A tryptophan sits in a loop of the target, a Thoeris anti-defense 2-like domain-containing protein, at a site that also takes in several strands and part of a helix. The binder facing it is a 90-residue minibinder. All structures and effects on binding described here are predicted by computation, and none has been measured.

Target sequence: MTFSKAFEEVKHGKAMRLPQWNKDVSIKAQYPDEHSKMTAPYLYVESRFGRVPWKETNIELFSNDWEVVNDG

Starting binder: GPVILTAEIIEVRSDNTVTVRVRVNQELPPDLVILYRSVLGGVPLSLNGAGRPEGDEATDSFTAKNFDAVEVTLWDSDLRKLAATRARLQ

In silico complex, binder last:
């Protein structure tokens, strides 16, 4: 699916990833709440080692190979 | 003192499995995250994988093709980038 379609699902609590990424790596959204130090929503890389702010690339944004995954 | 990374691509297999060795100038706490991203001609291509230092080094593998470098970044639990380097394909 397109980035745009996958991103809509991520805004509703799912995760998205590209097939070539290591399997534990996905993108999720963080919204401001009592546990967040950020004042605005942002996208981050989720991995088994922790979270990193996502800095997207044009190749990633223009990909049609996005997958939506359920993530707890 | 400042955190300094070095990184080396130590293997590229025919199935496009890439192995990178990362070293740091000091032992690091175990809660840091390493991020790997492929690069071509200075342009970041895609996220590839994540890792974690064990002491002062890490070795991690991921799939990548059509790249000439791997960008390696180190992050703390406060989402701050502590260091960055690039390993060139030679």
């Amino acid at each position: 699916m397109t980035f745009s379609k996958a991103f809509e699902e991520v805004k509703h609590g799912k995760a998205m990833r590209l097939p070539q990424w290591n399997k534990d790596v996905s993108i999720k959204a963080q919204y401001p709440d009592e546990h967040s130090k950020m004042t605005a929503p942002y996208l981050y890389v989720e991995s088994r080692f922790g979270r990193v702010p996502w800095k997207e690339t044009n190749i990633e944004l223009f990909s049609n190979d996005w997958e939506v995954v359920n993530d707890g | 003192g400042p955190v300094i990374l070095t990184a080396e691509i130590i293997e590229v297999r025919s199935d496009n499995t890439v192995t990178v060795r990362v070293r740091v100038n000091q032992e690091l706490p175990p809660d840091l995250v390493i991020l790997y991203r492929s690069v071509l001609g200075g342009v970041p291509l895609s996220l590839n994988g994540a890792g974690r230092p064990e002491g002062d080094e890490a070795t991690d593998s991921f799939t990548a093709k059509n790249f000439d470098a791997v960008e390696v970044t180190l992050w703390d639990s406060d989402l701050r980038k502590l260091a960055a380097t690039r390993a060139r394909l030679q």

The tryptophan is target W21. Binder strand 4 runs past it, forming backbone hydrogen bonds with target W21, N22, T57 and E60, while strands 3 and 6 meet the surface around target V52. Each trial mutates the current lead, initially this starting binder.

Trial 1 is A50->E/L79->V. Binder A50, on strand 4, grazes target V25, S47 and F49, and loop residue L79 rests against target Y42, R51 and P53. The variant is far less likely to bind, by the model, and is dropped. No reliable pose emerges. A charge beside nonpolar groups may be costly, but the two mutations are not separated here.

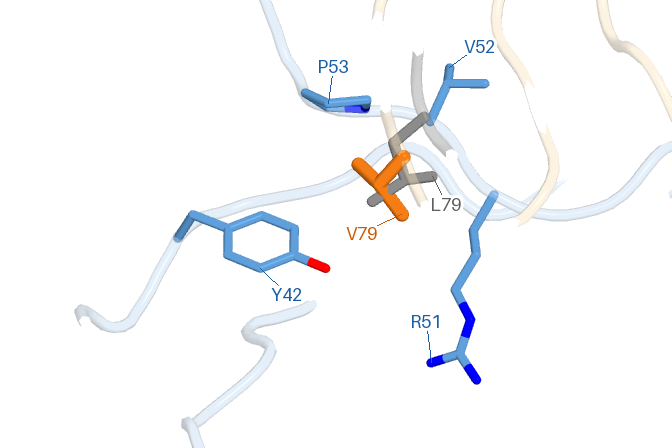
L79->V near target Y42, R51, V52 and P53, with the old side chain gray, the new one orange and target residues blue. Dashes in these pictures mark polar contacts in a single prediction; only those that persist from model to model count as bonds in the text.

Trial 2, V33->E/P44->T, replaces a strand 3 valine lying against target F49, G50 and V52, and a strand 4 proline that skims target T57. The calculation strongly disfavors the pair and cannot place the binder with confidence. One plausible cost is stripping water from a glutamate on a hydrophobic patch.

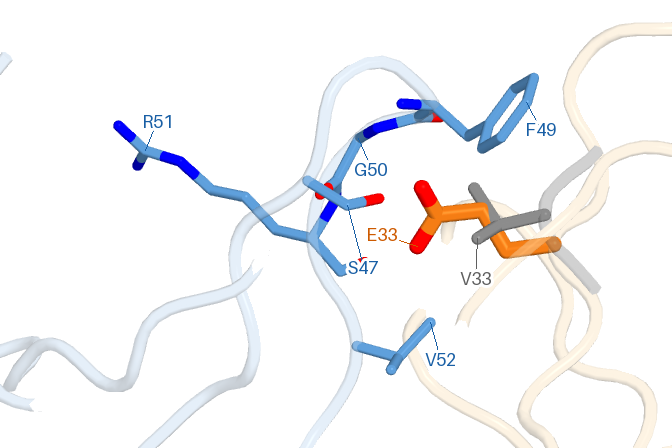
V33->E beside target F49, G50 and V52.

Trial 3 makes T63->K on strand 5, where the threonine only brushes target Q20 and N22. The ranking hardly moves, and the threonine stays. The lysine makes equally faint contact, which suggests a peripheral position.

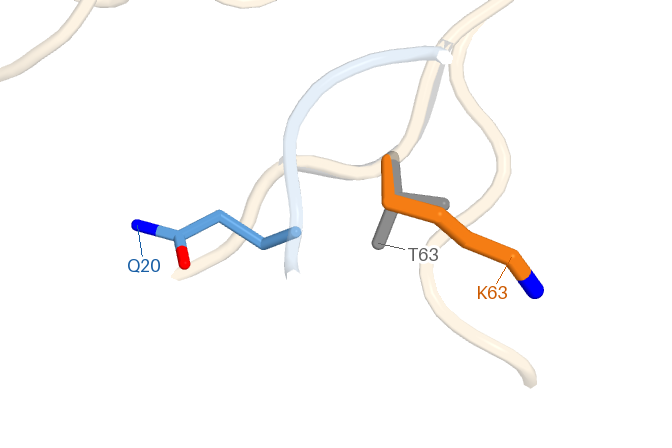
T63->K with target Q20.

Trial 4 is P44->I/S46->T on strand 4. The proline scarcely reaches target T57, and the serine hydrogen-bonds to target W21. The pair is predicted to improve binding and becomes the current lead. I44 now lies against target T57, which binder R37 ceases to cover. T46 keeps the serine's bond and adds both a hydrogen bond and packing with target E60. Both new residues are beta-branched, a shape that suits strands, so either may contribute.

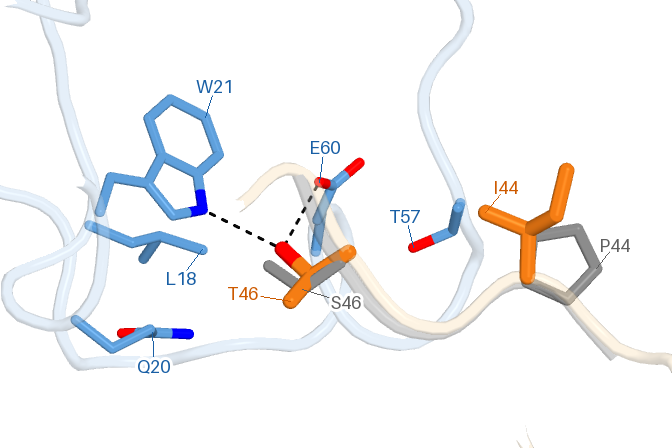
P44->I/S46->T near target W21, T57 and E60.

Trial 5 combines V33->L/D78->F. The valine contacts target F49, G50 and V52, and the loop aspartate forms a salt bridge with target K37. This design ranks far below the current lead. Without a dependable pose, the removed salt bridge and the fit of leucine both remain suspects.

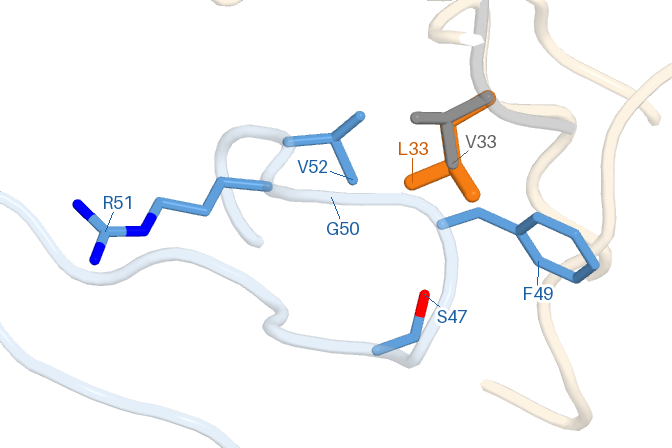
V33->L facing target F49, G50 and V52.

Trial 6 introduces L35->F/G49->R. The strand 3 leucine covers target V45 and V52, while the strand 4 glycine lightly touches target N22 and V25. The change is predicted to impair binding and is discarded. F35 keeps the leucine's partners. R49 meets target N22 but approaches target R48, where like charges may repel. Binder A50 gains contact with target F49, but binder L47 loses target V25 and binder S61 loses its bond to target N22.

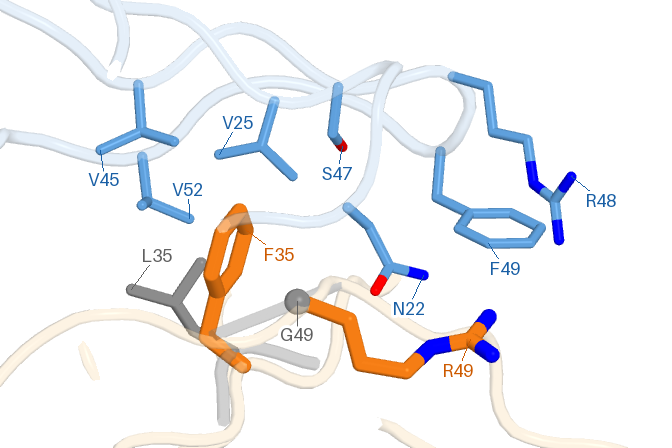
L35->F/G49->R among target N22, V45, R48 and V52.

Trial 7, V33->M/F62->Q, alters the valine over target F49, G50 and V52, and a strand 5 phenylalanine at the fringe of target N22. Predicted binding is essentially unchanged, and neither mutation is kept. M33 retains the valine's contacts and adds target R51, while Q62 stays marginal. The patch apparently accommodates a flexible nonpolar chain.

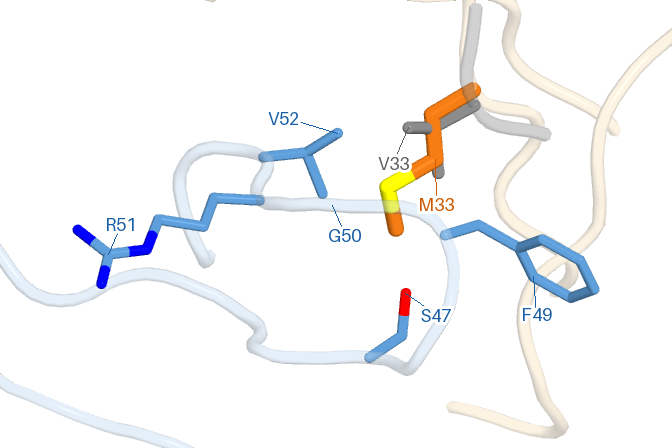
V33->M with target F49, G50, R51 and V52.

Trial 8 is A50->I/W75->T. The alanine just reaches target V25, S47 and F49, and the strand 6 tryptophan lies on target V52 and P53. By the model, binding becomes much less likely, and no trustworthy pose results. Crowding at position 50, loss of the large ring, or both could be responsible.

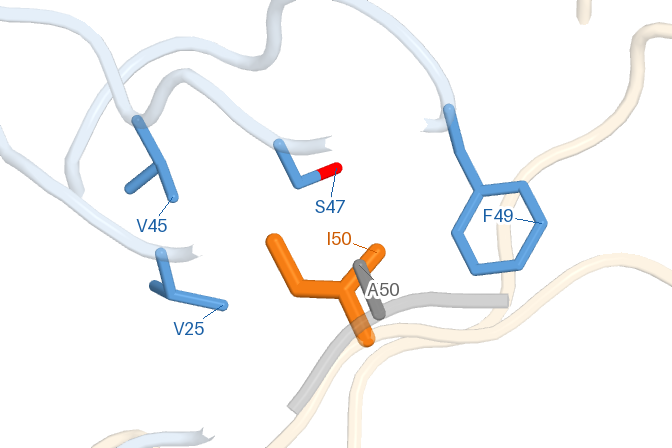
A50->I near target V25, V45, S47 and F49.

Trial 9 makes W75->M alone, replacing the ring that covers target V52 and P53. It ranks far lower, so the tryptophan stays. Methionine still reaches both partners, although binder L79 loses target R51. A thin, flexible chain probably cannot replace a broad, rigid indole, even when it touches the same residues.

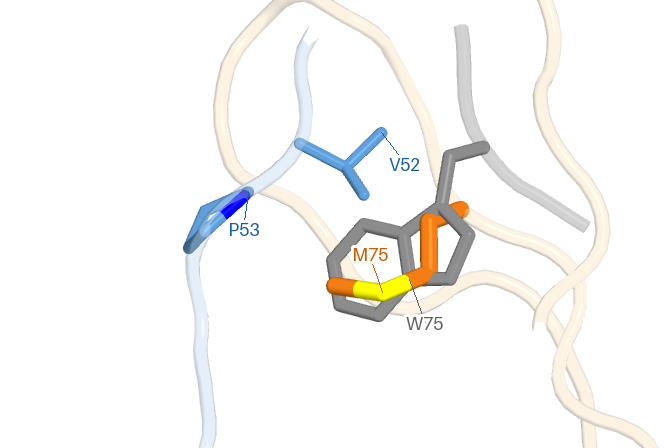
W75->M against target V52 and P53.

Trial 10 is N48->A, at a strand 4 position whose backbone hydrogen-bonds to that of target N22. The calculation favors it, and A48 joins the current lead. The backbone bond persists, so the contacts do not explain the gain.

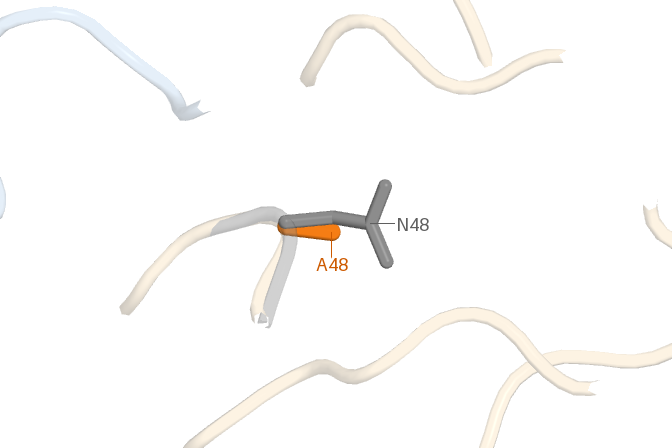
N48->A, with no target residue near enough to be drawn.

Trial 11, L79->G, removes the loop side chain that meets target Y42, R51 and P53. The variant ranks about level with the current lead, which keeps its leucine. Glycine merely grazes target P53, and binder L47 loses target V25. The contacts of L79 thus seem dispensable, which casts suspicion on A50->E in trial 1 without proving it responsible.

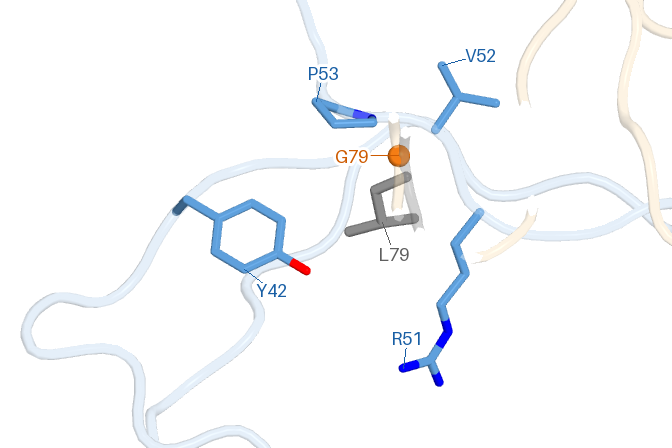
L79->G beside target Y42, R51 and P53.

Trial 12 makes I44->S. In the model of the current lead, this isoleucine touches target T57 only lightly. The calculation is indifferent, and I44 is retained. Serine also skims target T57, while binder R37 gains packing with target K55 and binder L47 loses target V25. This tolerance hints that S46->T matters more in trial 4, though removing the proline may also count.

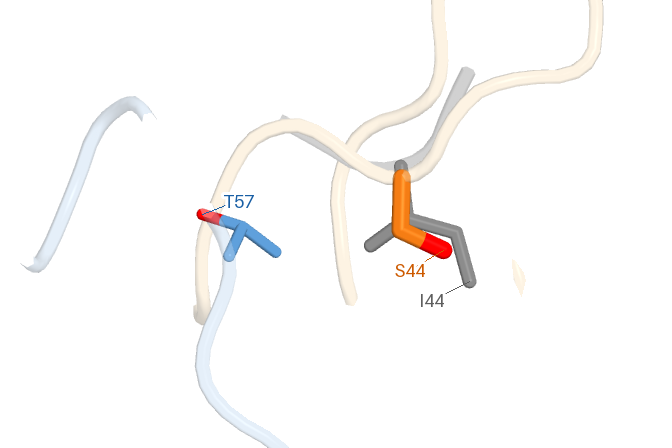
I44->S next to target T57.

Trial 13 is V33->Y/R52->M/F62->L. The valine sits on target F49, G50 and V52, the loop arginine leans on target F49, and the phenylalanine brushes target N22. The combination ranks lower and is set aside. Y33 lacks the contact with target V52, whereas M52 and L62 keep their predecessors' partners. Binder T63 gains a bond and packing with target N22, and binder L79 trades target R51 for M38. The backbone bonds from binder L47 and A48 to target W21 and N22 disappear, a likely cost that cannot be assigned to one mutation.

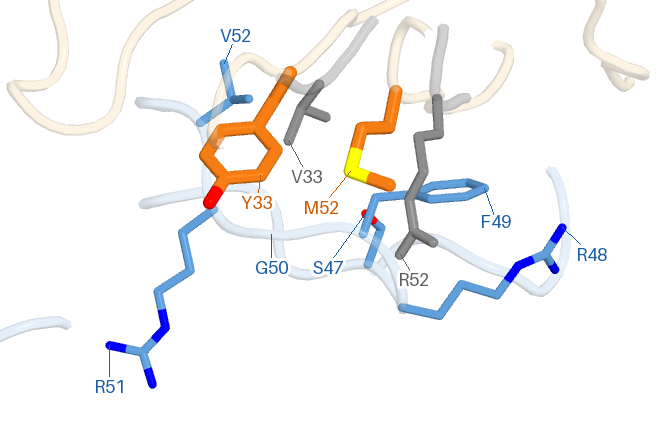
V33->Y/R52->M around target F49, G50 and V52.

Trial 14 applies V43->E/G49->A/S61->T. On strand 4, the valine has no steady partner and the glycine grazes target N22 and V25. The strand 5 serine makes a backbone hydrogen bond with target N22. This design is more likely to bind, by the model, and becomes the current lead. A49 settles against target N22, while E43 and T61 make no lasting contact. A methyl group may supply packing without the bulk and charge of the arginine in trial 6, but its effect is not isolated.

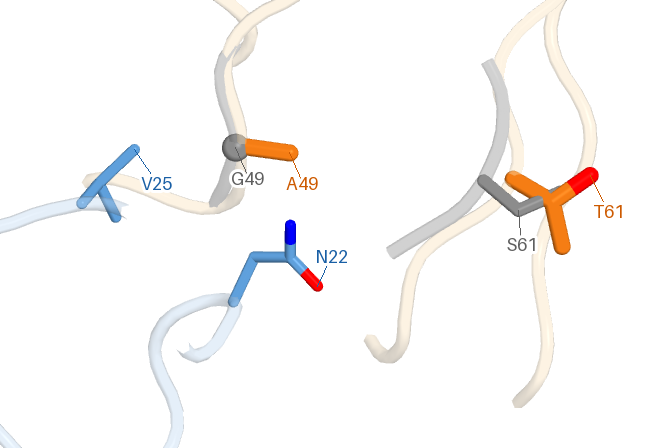
G49->A/S61->T near target N22 and V25.

Trial 15 is L47->Q/R52->K. The strand 4 leucine nestles among target W21, V25 and V45, with backbone bonds to target W21 and E60. The arginine rests on target F49 and bonds to its backbone. The pair is predicted to impair binding severely. Q47 exchanges the leucine's contacts for a bond to the backbone of target Q20, K52 keeps only the packing, and binder L45 loses target I59. A polar amide probably suits this hydrophobic cluster poorly and unsettles the strand.

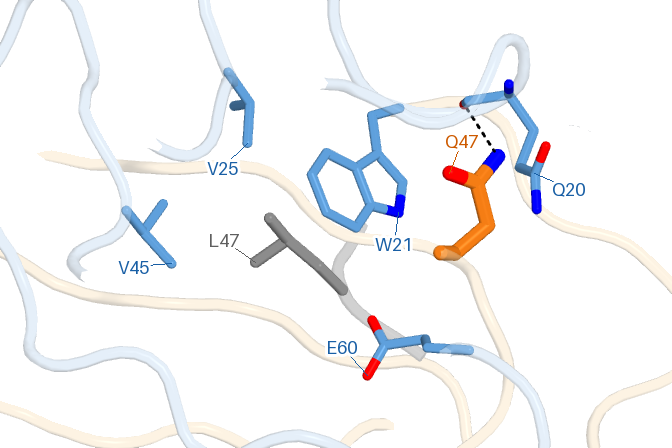
L47->Q among target Q20, W21, V25, V45 and E60.

Trial 16 is L45->F/L47->F/L79->V. On strand 4, L45 contacts target I59 and makes a backbone bond to target T57, and L47 occupies the cluster at target W21. Binder L79 meets target Y42, R51 and P53. The variant is heavily disfavored by the calculation and has no convincing pose. The rings may be too bulky for the strand to seat, although L79->V, also present in trial 1, cannot be cleared.

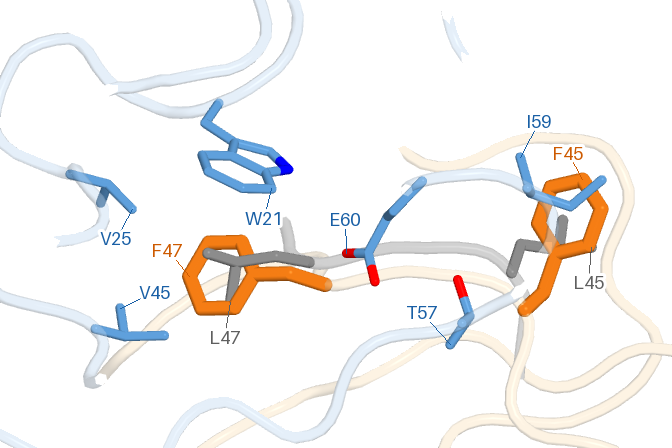
L45->F/L47->F near target W21, V25, V45, T57 and I59.

The best design overall comes from trial 14. It carries V43->E/P44->I/S46->T/N48->A/G49->A/S61->T, ranks far above the start, and has a confidently predicted interface.

Final binder: GPVILTAEIIEVRSDNTVTVRVRVNQELPPDLVILYRSVLGGEILTLAAAGRPEGDEATDTFTAKNFDAVEVTLWDSDLRKLAATRARLQ

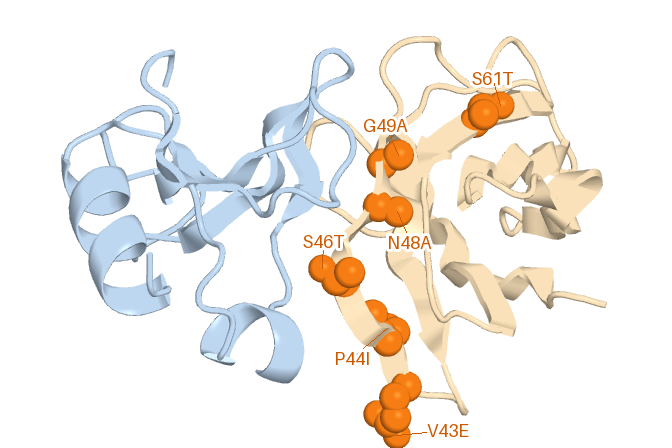
The final complex, with the target pale blue, the binder pale orange and side chains that differ from the start as orange spheres.

The predictions favor a binder whose strand 4 makes backbone bonds through positions 45, 47 and 48 to target T57, W21, E60 and N22. Along that strand they favor leucine at 45 against target I59, threonine at 46 bonding to target W21 and E60, leucine at 47 among target W21, V25 and V45, and small alanines at 48 to 50. Around target F49, V52 and P53, the preferred binder residues are tryptophan at 75, valine or methionine at 33, leucine at 35 and arginine at 52. Binder positions 44 and 63 appear more forgiving, and 79 tolerates glycine.

The clearest thing to avoid is giving up the ring of binder W75. Evidence from combined mutations also argues against charge or bulk at 49 and 50, glutamate or tyrosine at 33, a polar or aromatic residue at 47, and changes that break the backbone bonds of strand 4 to the target's tryptophan loop.